Reshaping a minibinder against a lipocalin-like protein

The surface we are covering is a stretch of beta sheet on a lipocalin-like domain-containing protein from Bacteroidota. It has a largely nonpolar middle and a charged rim, and our 82-residue minibinder lays its second helix across it. Every structure and binding effect here is computed, not measured.

The target: MNTMTHRFYTLFLYLALCTWATSCSKDKPAPTPEPTAEELILGKWYIHKITKPDGSVHEPANDCEKGSFYKFDDENEITSVNYYLDGDECQRSIGAGDFLLADNGKKLVVTTSDGVATTIDVLTLNESTLELKIEGDTIYLKKND

The starting binder: NIIIILEIFLEYFLRRRKNDDDDDDIEYVLLFRRLLKLVKKALNANGDEDKIVQALQRVFYLLEQGKSPKEIESEFERILSQ

Predicted structure:
Amino acid sequence: MNTMTHRFYTLFLYLALCTWATSCSKDKPAPTPEPTAEELILGKWYIHKITKPDGSVHEPANDCEKGSFYKFDDENEITSVNYYLDGDECQRSIGAGDFLLADNGKKLVVTTSDGVATTIDVLTLNESTLELKIEGDTIYLKKND
Amino acid sequence: NIIIILEIFLEYFLRRRKNDDDDDDIEYVLLFRRLLKLVKKALNANGDEDKIVQALQRVFYLLEQGKSPKEIESEFERILSQ
Repeated sequence: MNTMTHRFYTLFLYLALCTWATSCSKDKPAPTPEPTAEELILGKWYIHKITKPDGSVHEPANDCEKGSFYKFDDENEITSVNYYLDGDECQRSIGAGDFLLADNGKKLVVTTSDGVATTIDVLTLNESTLELKIEGDTIYLKKND
Repeated sequence: NIIIILEIFLEYFLRRRKNDDDDDDIEYVLLFRRLLKLVKKALNANGDEDKIVQALQRVFYLLEQGKSPKEIESEFERILSQ
């Protein structure tokens, strides 16, 4: 312990000093492009609530379940991390698949390891909100809880 | 059989990790998923089973050494392509 170098402190100071005085005064012929659905969906989306066809609403019931999310990466891989209580113990299940956005971002096709593809309706997708409809259930997700 | 063994090993490997960072465990799940795809592809192409076992033994060694998932996947592919 006493022989460890604090390289992460040194690295932090080095990164903090790396600033570019690059001017942003180049030509601006067009506004900043709107992000695509493929850009918007990337990252972690935490499950906020699920509504069922019968109108019932299910929210994470405890701190364990609030940690559940879907993650979309830039290699077209989706992962699901589900937390749930088994008795008093918080358990975790991790699933994975491939995803593809279709129909101008209105459809999300997920293919699991068994080769089964499921098509999901994308009801809302913006920088903070993702709403999915799967077999009548609507899943409401939020970015970076 | 090879596929089942790999799935059992993934469960064992993840249980041994005492890691509160989901991102790390996600990367290993994704690594194993990609390895399964490569094993299936190799088996369907009449691939050399001894080479597949050799590549998997190397993967397990690199996992114990703490190597990154990308480094491990690259080495696996290298062995299969020999």

All mutations are in the binder. We compare each candidate with the reference, the best design so far, beginning with this one.

Candidate 1. Asp21Pro has far lower predicted affinity than the reference. Binder Asp21 sits in the loop before the second helix and has no steady target contact, yet the variant cannot be placed confidently on the target. Proline may restrict this particular loop, but the contacts offer no explanation.

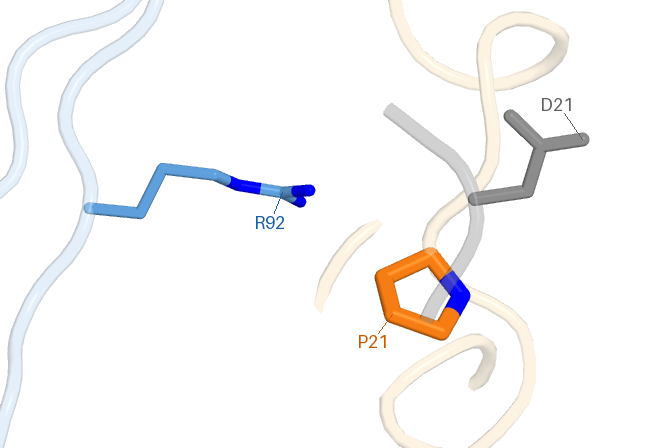
Asp21Pro near target Arg92, overlaid on the earlier pose, with the old side chain gray, the new one orange and target residues blue. Here and below, any dashes link polar atoms that lie close in one sampled model; some don't hold up in repeat predictions, and the text doesn't count them.

Candidate 2. Arg33Leu is predicted to be the weaker binder. Arg33 lies against target Ala96 and Gly97, forms a salt bridge with Asp98 and hydrogen-bonds to Ser113. Leucine can make neither polar interaction, which may be why no reliable pose emerges.

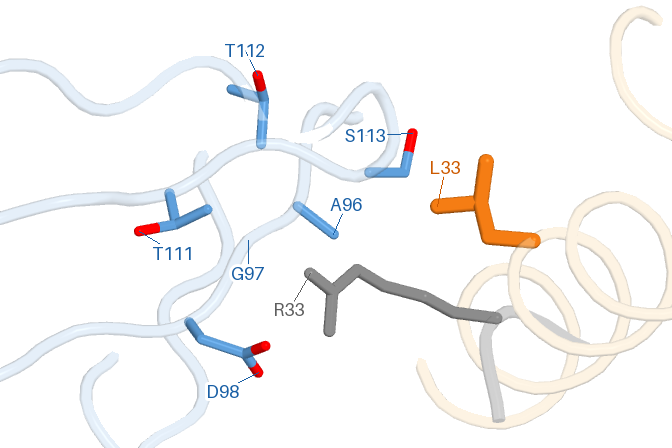
Arg33Leu beside target Ala96, Gly97, Asp98 and Ser113.

Candidate 3. With Asp22Glu, Asp23Glu, Arg33Ser and Arg34Glu, the modelled interface is much worse. In the reference, Asp22 engages target Phe69, Tyr83 and Arg92, Asp23 pairs with target Lys44 and Lys71, and Arg34 with target Glu77. We have lengthened two acids, shortened Arg33 and set like charges face to face. The pose becomes uncertain, and we cannot single out a cause.

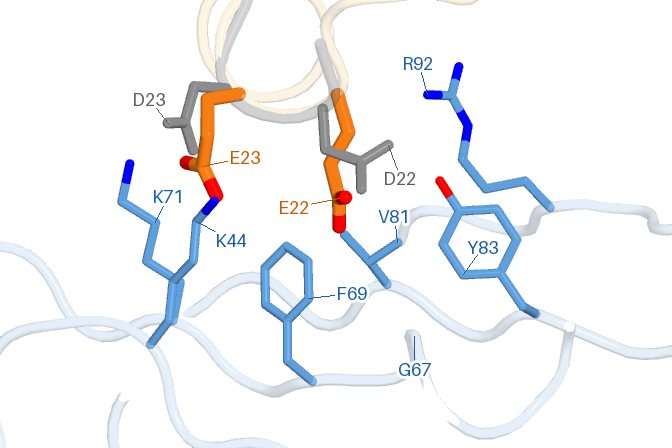
Asp22Glu and Asp23Glu on the earlier pose, near target Lys44, Phe69, Lys71, Tyr83 and Arg92.

Candidate 4. Ile26Leu with Leu30Lys lowers the predicted affinity. Ile26 rests on target Phe69, Thr79 and Val81, and Leu30 on target Glu77 and Thr79. Changing one shape and adding a charge plausibly disturbs this central packing, though there is no dependable pose to inspect.

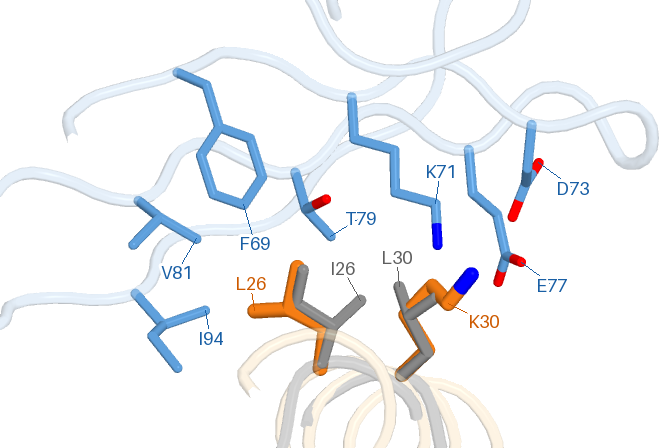
Ile26Leu and Leu30Lys on the earlier pose, over target Phe69, Glu77, Thr79 and Val81.

Candidate 5. Asp23Gly, Asp25Gln, Val29Ala and Leu30Ala give what we expect to be a far weaker binder. The first two remove charges that pair with target Lys44, Lys71 and Arg92. The alanines trim side chains that cover target Ile94, Glu77 and Thr79. Any of these losses could contribute to the unresolved pose.

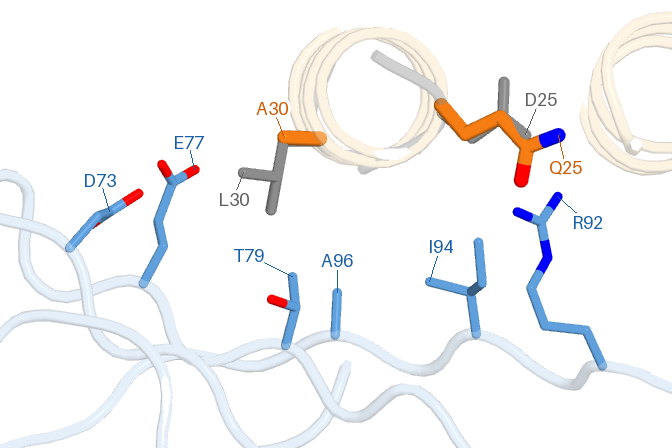
Leu30Ala and Asp25Gln on the earlier pose, near target Glu77, Thr79, Arg92 and Ile94.

Candidate 6. For Asp20Ser with Asp25Met, the computed interface is better. Asp20 has no steady contact, whereas Ser20 makes a backbone hydrogen bond with target Arg92. Met25 gives up the salt bridge to that arginine but still packs against it. Methionine may suit the arginine's nonpolar stem, and removing two acids may ease repulsion in an aspartate-rich stretch. We cannot divide the credit, and both mutations enter the reference.

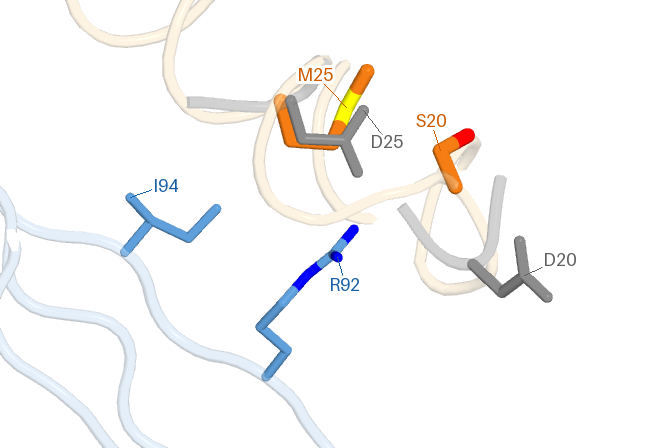
Asp25Met and Asp20Ser beside target Arg92 and Ile94.

Candidate 7. Leu30Ile has about the same predicted affinity as the reference. Isoleucine covers target Glu77 and Thr79 as leucine does, and binder Arg34 gains a salt bridge to target Glu75. Either branched side chain seems to fit, and we keep leucine.

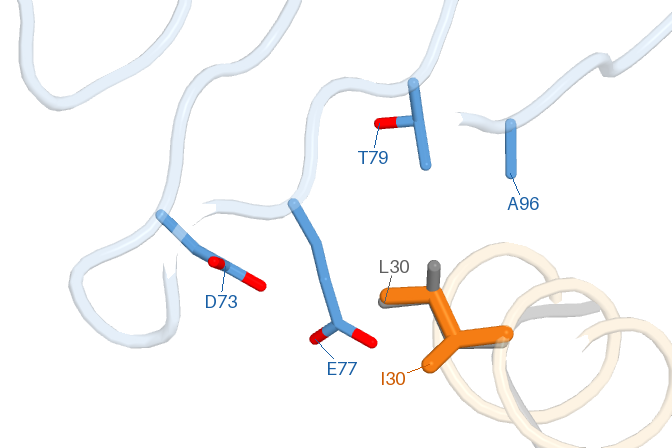
Leu30Ile over target Glu77 and Thr79.

Candidate 8. Arg33His is predicted to be the stronger binder. We lose arginine's salt bridge to target Asp98 and its hydrogen bonds to Ser113 and the Thr111 backbone. Histidine instead packs on Ala96, Gly97, Asp98 and Ser113, and hydrogen-bonds to Asp98. Binder Leu36 and Lys37 now touch target Ser113, and Lys40 reaches target Asp114. A compact ring may let the helix settle closer while supplying the polar partner that leucine could not. His33 joins the reference.

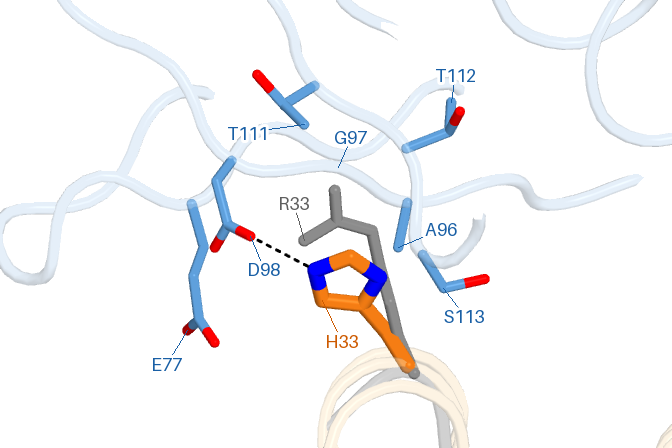
Arg33His, with the old binder laid onto the new pose, near target Ala96, Gly97, Asp98 and Ser113.

Candidate 9. With Glu7Asp and Ser20Gly, the modelled interface is about as good as before. Glu7, in the first helix, has no steady contact, while Asp7 touches target Asn2 and Thr3 and hydrogen-bonds to the Thr3 backbone. Gly20 keeps the backbone bond to target Arg92, so that bond needs no serine side chain. The reference stands.

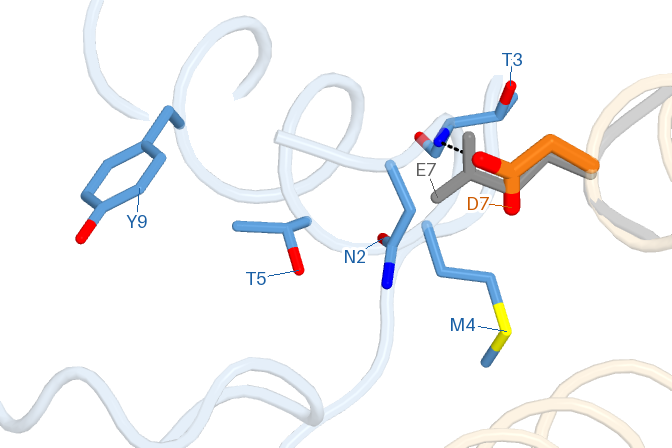
Glu7Asp near target Asn2, Thr3 and Met4.

Candidate 10. Glu11Asn, Lys18Leu, Arg34Thr and Lys40Met lower the predicted affinity. Position 11 has no lasting contact either way. Leu18 keeps a backbone bond to target Arg92 but loses the salt bridge to Glu89 and hydrogen bond to Gln91. Thr34 only grazes target Glu77, and Met40 retains target Asp114 but not Ser113. Removing three positive charges beside target acids is a plausible shared cause.

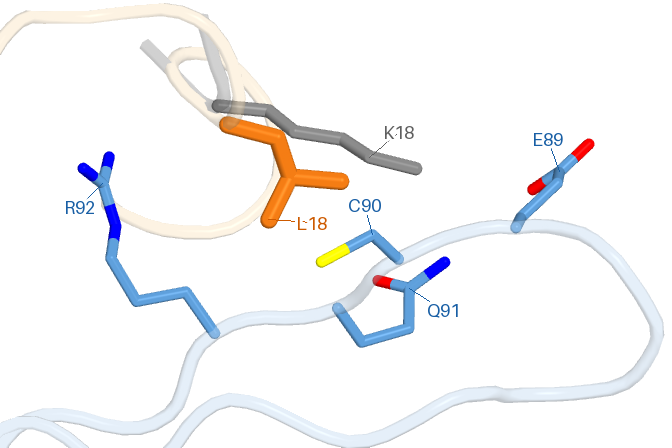
Lys18Leu near target Glu89, Gln91 and Arg92.

Candidate 11. Val29Leu is expected to bind far more weakly. Valine packs on target Ile94, and leucine extends to Gly95 and Ala96 as well. Binder Met25 and Lys40 pick up contacts too, but Lys18 loses target Glu89, His33 its packing on target Asp98, and Lys40 its packing on target Asp114. One extra carbon in the middle may shift the helix enough to disturb both ends of the interface.

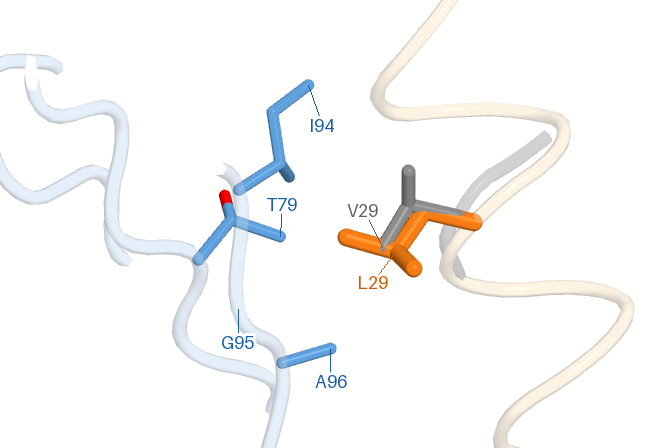
Val29Leu against target Ile94, Gly95 and Ala96.

Candidate 12. For Glu11Phe, the computed interface is roughly equal to the reference's. Neither side chain holds a steady target contact from this first-helix position, so the ring apparently gains nothing. We keep glutamate.

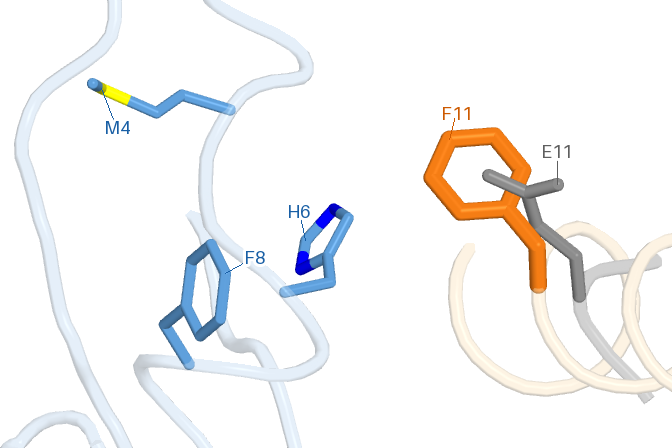
Glu11Phe with target Met4, His6 and Phe8.

Candidate 13. Asp21Gln, Asp22Ser, Arg34Ala and Lys40Met give far lower predicted affinity. Asp21 only brushes target Arg92, but Asp22 bonds to both Arg92 and Tyr83. Arg34 pairs with target Glu77, and Lys40 lies against target Ser113 and Asp114. Stripping charges from both ends may explain why the model finds no convincing placement.

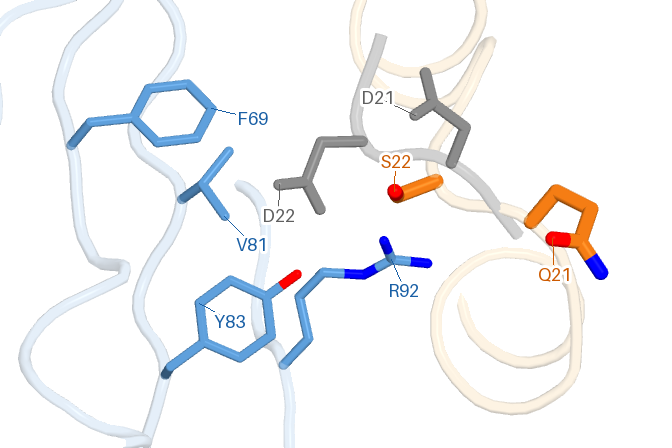
Asp22Ser and Asp21Gln on the earlier pose, near target Phe69, Tyr83 and Arg92.

Candidate 14. Ile4Gln is predicted to be about an equally good binder. This first-helix position makes no steady contact before or after, so a polar replacement seems to matter little. Isoleucine stays.

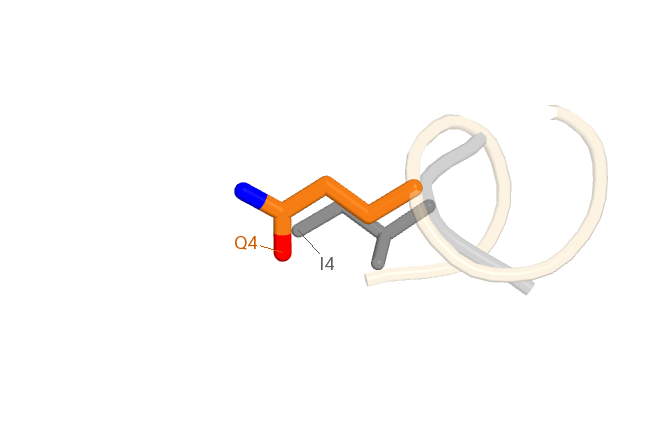
Ile4Gln, with no target residue close enough to draw.

Candidate 15. With Glu7Lys, Ser20Tyr, Met25Phe and Leu36Tyr, the modelled interface is worse. Lys7 just reaches target Asp114, and Tyr20 preserves the backbone bond to target Arg92. Phe25 adds packing on target Ile94, Tyr36 adds a hydrogen bond to target Asp114, and His33 gains one to target Ser113. But binder Lys18 loses target Glu89, and His33 and Lys37 lose packing on target Asp98 and Ser113, respectively. Three large rings may displace more than they contribute.

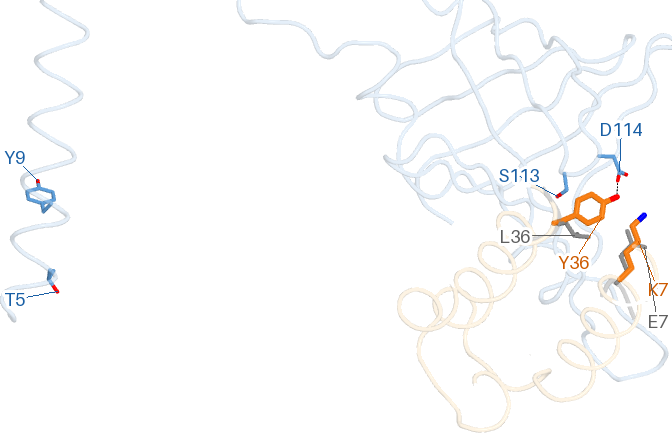
Leu36Tyr and Glu7Lys near target Thr5, Tyr9, Ser113 and Asp114.

Candidate 16. Phe9Lys, Tyr12Asp, Asp21Pro and Leu36Ser raise the predicted affinity. Positions 9 and 12 still have no steady contact, and Pro21, like the aspartate, only grazes target Arg92. Ser36 largely withdraws from target Ser113, while binder Lys40 gains a hydrogen bond to that residue's backbone. The smaller side chain may make room, but these contacts explain little and no mutation is isolated. Notice that the proline, so costly in candidate 1, is accepted in this changed setting. All four mutations are carried forward.

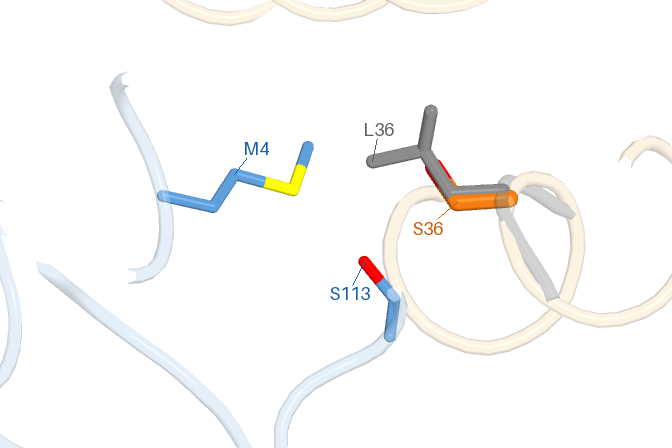
Leu36Ser near target Met4 and Ser113.

Candidate 17. Glu7Lys, Arg17Ala, Asp22Glu and Met25Trp give a binder predicted to be far weaker. Position 7 loses target Met4, and position 17 its backbone bond to target Arg92. Trp25 spreads over target Arg92, Ser93 and Ile94, and Lys40 trades its backbone bond from target Ser113 to Asp114. Glu22 keeps target Phe69 and Tyr83 but switches its salt bridge from Arg92 to Lys44, while binder Asp23 loses both target lysines. The longer acid may be intruding on its neighbor's partners, though the other mutations could share responsibility.

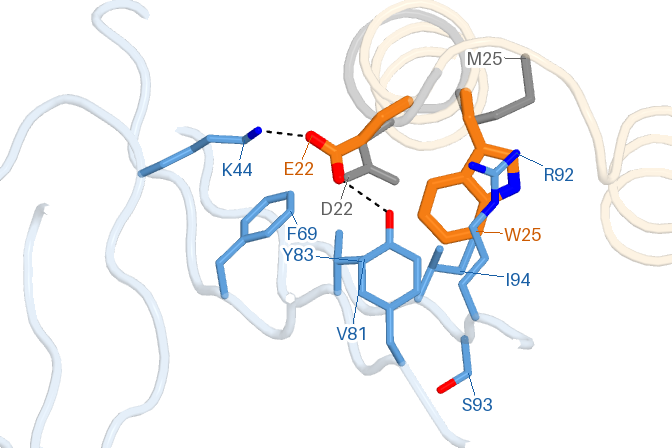
Asp22Glu and Met25Trp near target Lys44, Phe69, Tyr83, Arg92 and Ile94.

Our best design is therefore candidate 16, which carries Phe9Lys, Tyr12Asp, Asp20Ser, Asp21Pro, Asp25Met, Arg33His and Leu36Ser. It has a confidently modelled interface and is predicted to bind far better than the start.

The final binder: NIIIILEIKLEDFLRRRKNSPDDDMIEYVLLFHRLSKLVKKALNANGDEDKIVQALQRVFYLLEQGKSPKEIESEFERILSQ

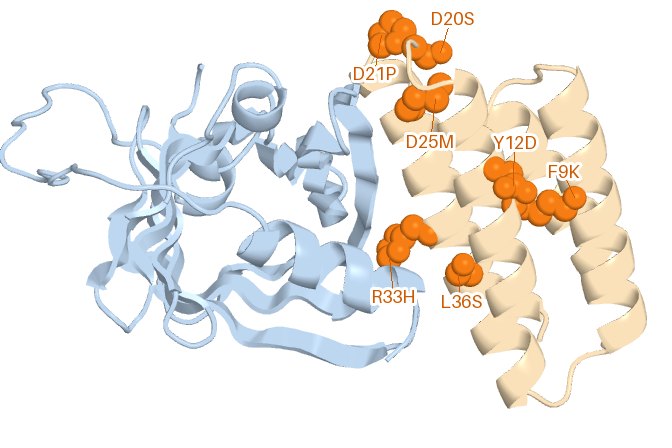
The whole final complex, with the target pale blue, the binder pale orange and side chains that differ from the start as orange spheres.

So what does this target want? In the center, the predictions favor modest, branched nonpolar side chains: binder Ile26 over target Phe69, Thr79 and Val81, Val29 on target Ile94, and leucine or isoleucine at position 30. At position 33, they favor histidine, compact and able to hydrogen-bond with target Asp98.

Around the rim, they favor complementary charges, although most of that evidence comes from combined mutations. Binder Asp22 and Asp23 meet target Arg92, Lys44 and Lys71. Binder Lys18, Arg34 and Lys37 meet target Glu89, Glu77 and Asp98, and Lys40 lies against the target's Ser113 loop. Target Arg92 also takes backbone bonds from binder positions 17, 18 and 20, along with packing from Met25.

The predictions argue against leucine at 29 or 33 and, less directly, against altering Asp22, stripping the rim's salt bridges or putting large rings at 25. On this surface, they favor a helix that keeps both ends seated over one that adds contacts through bulk.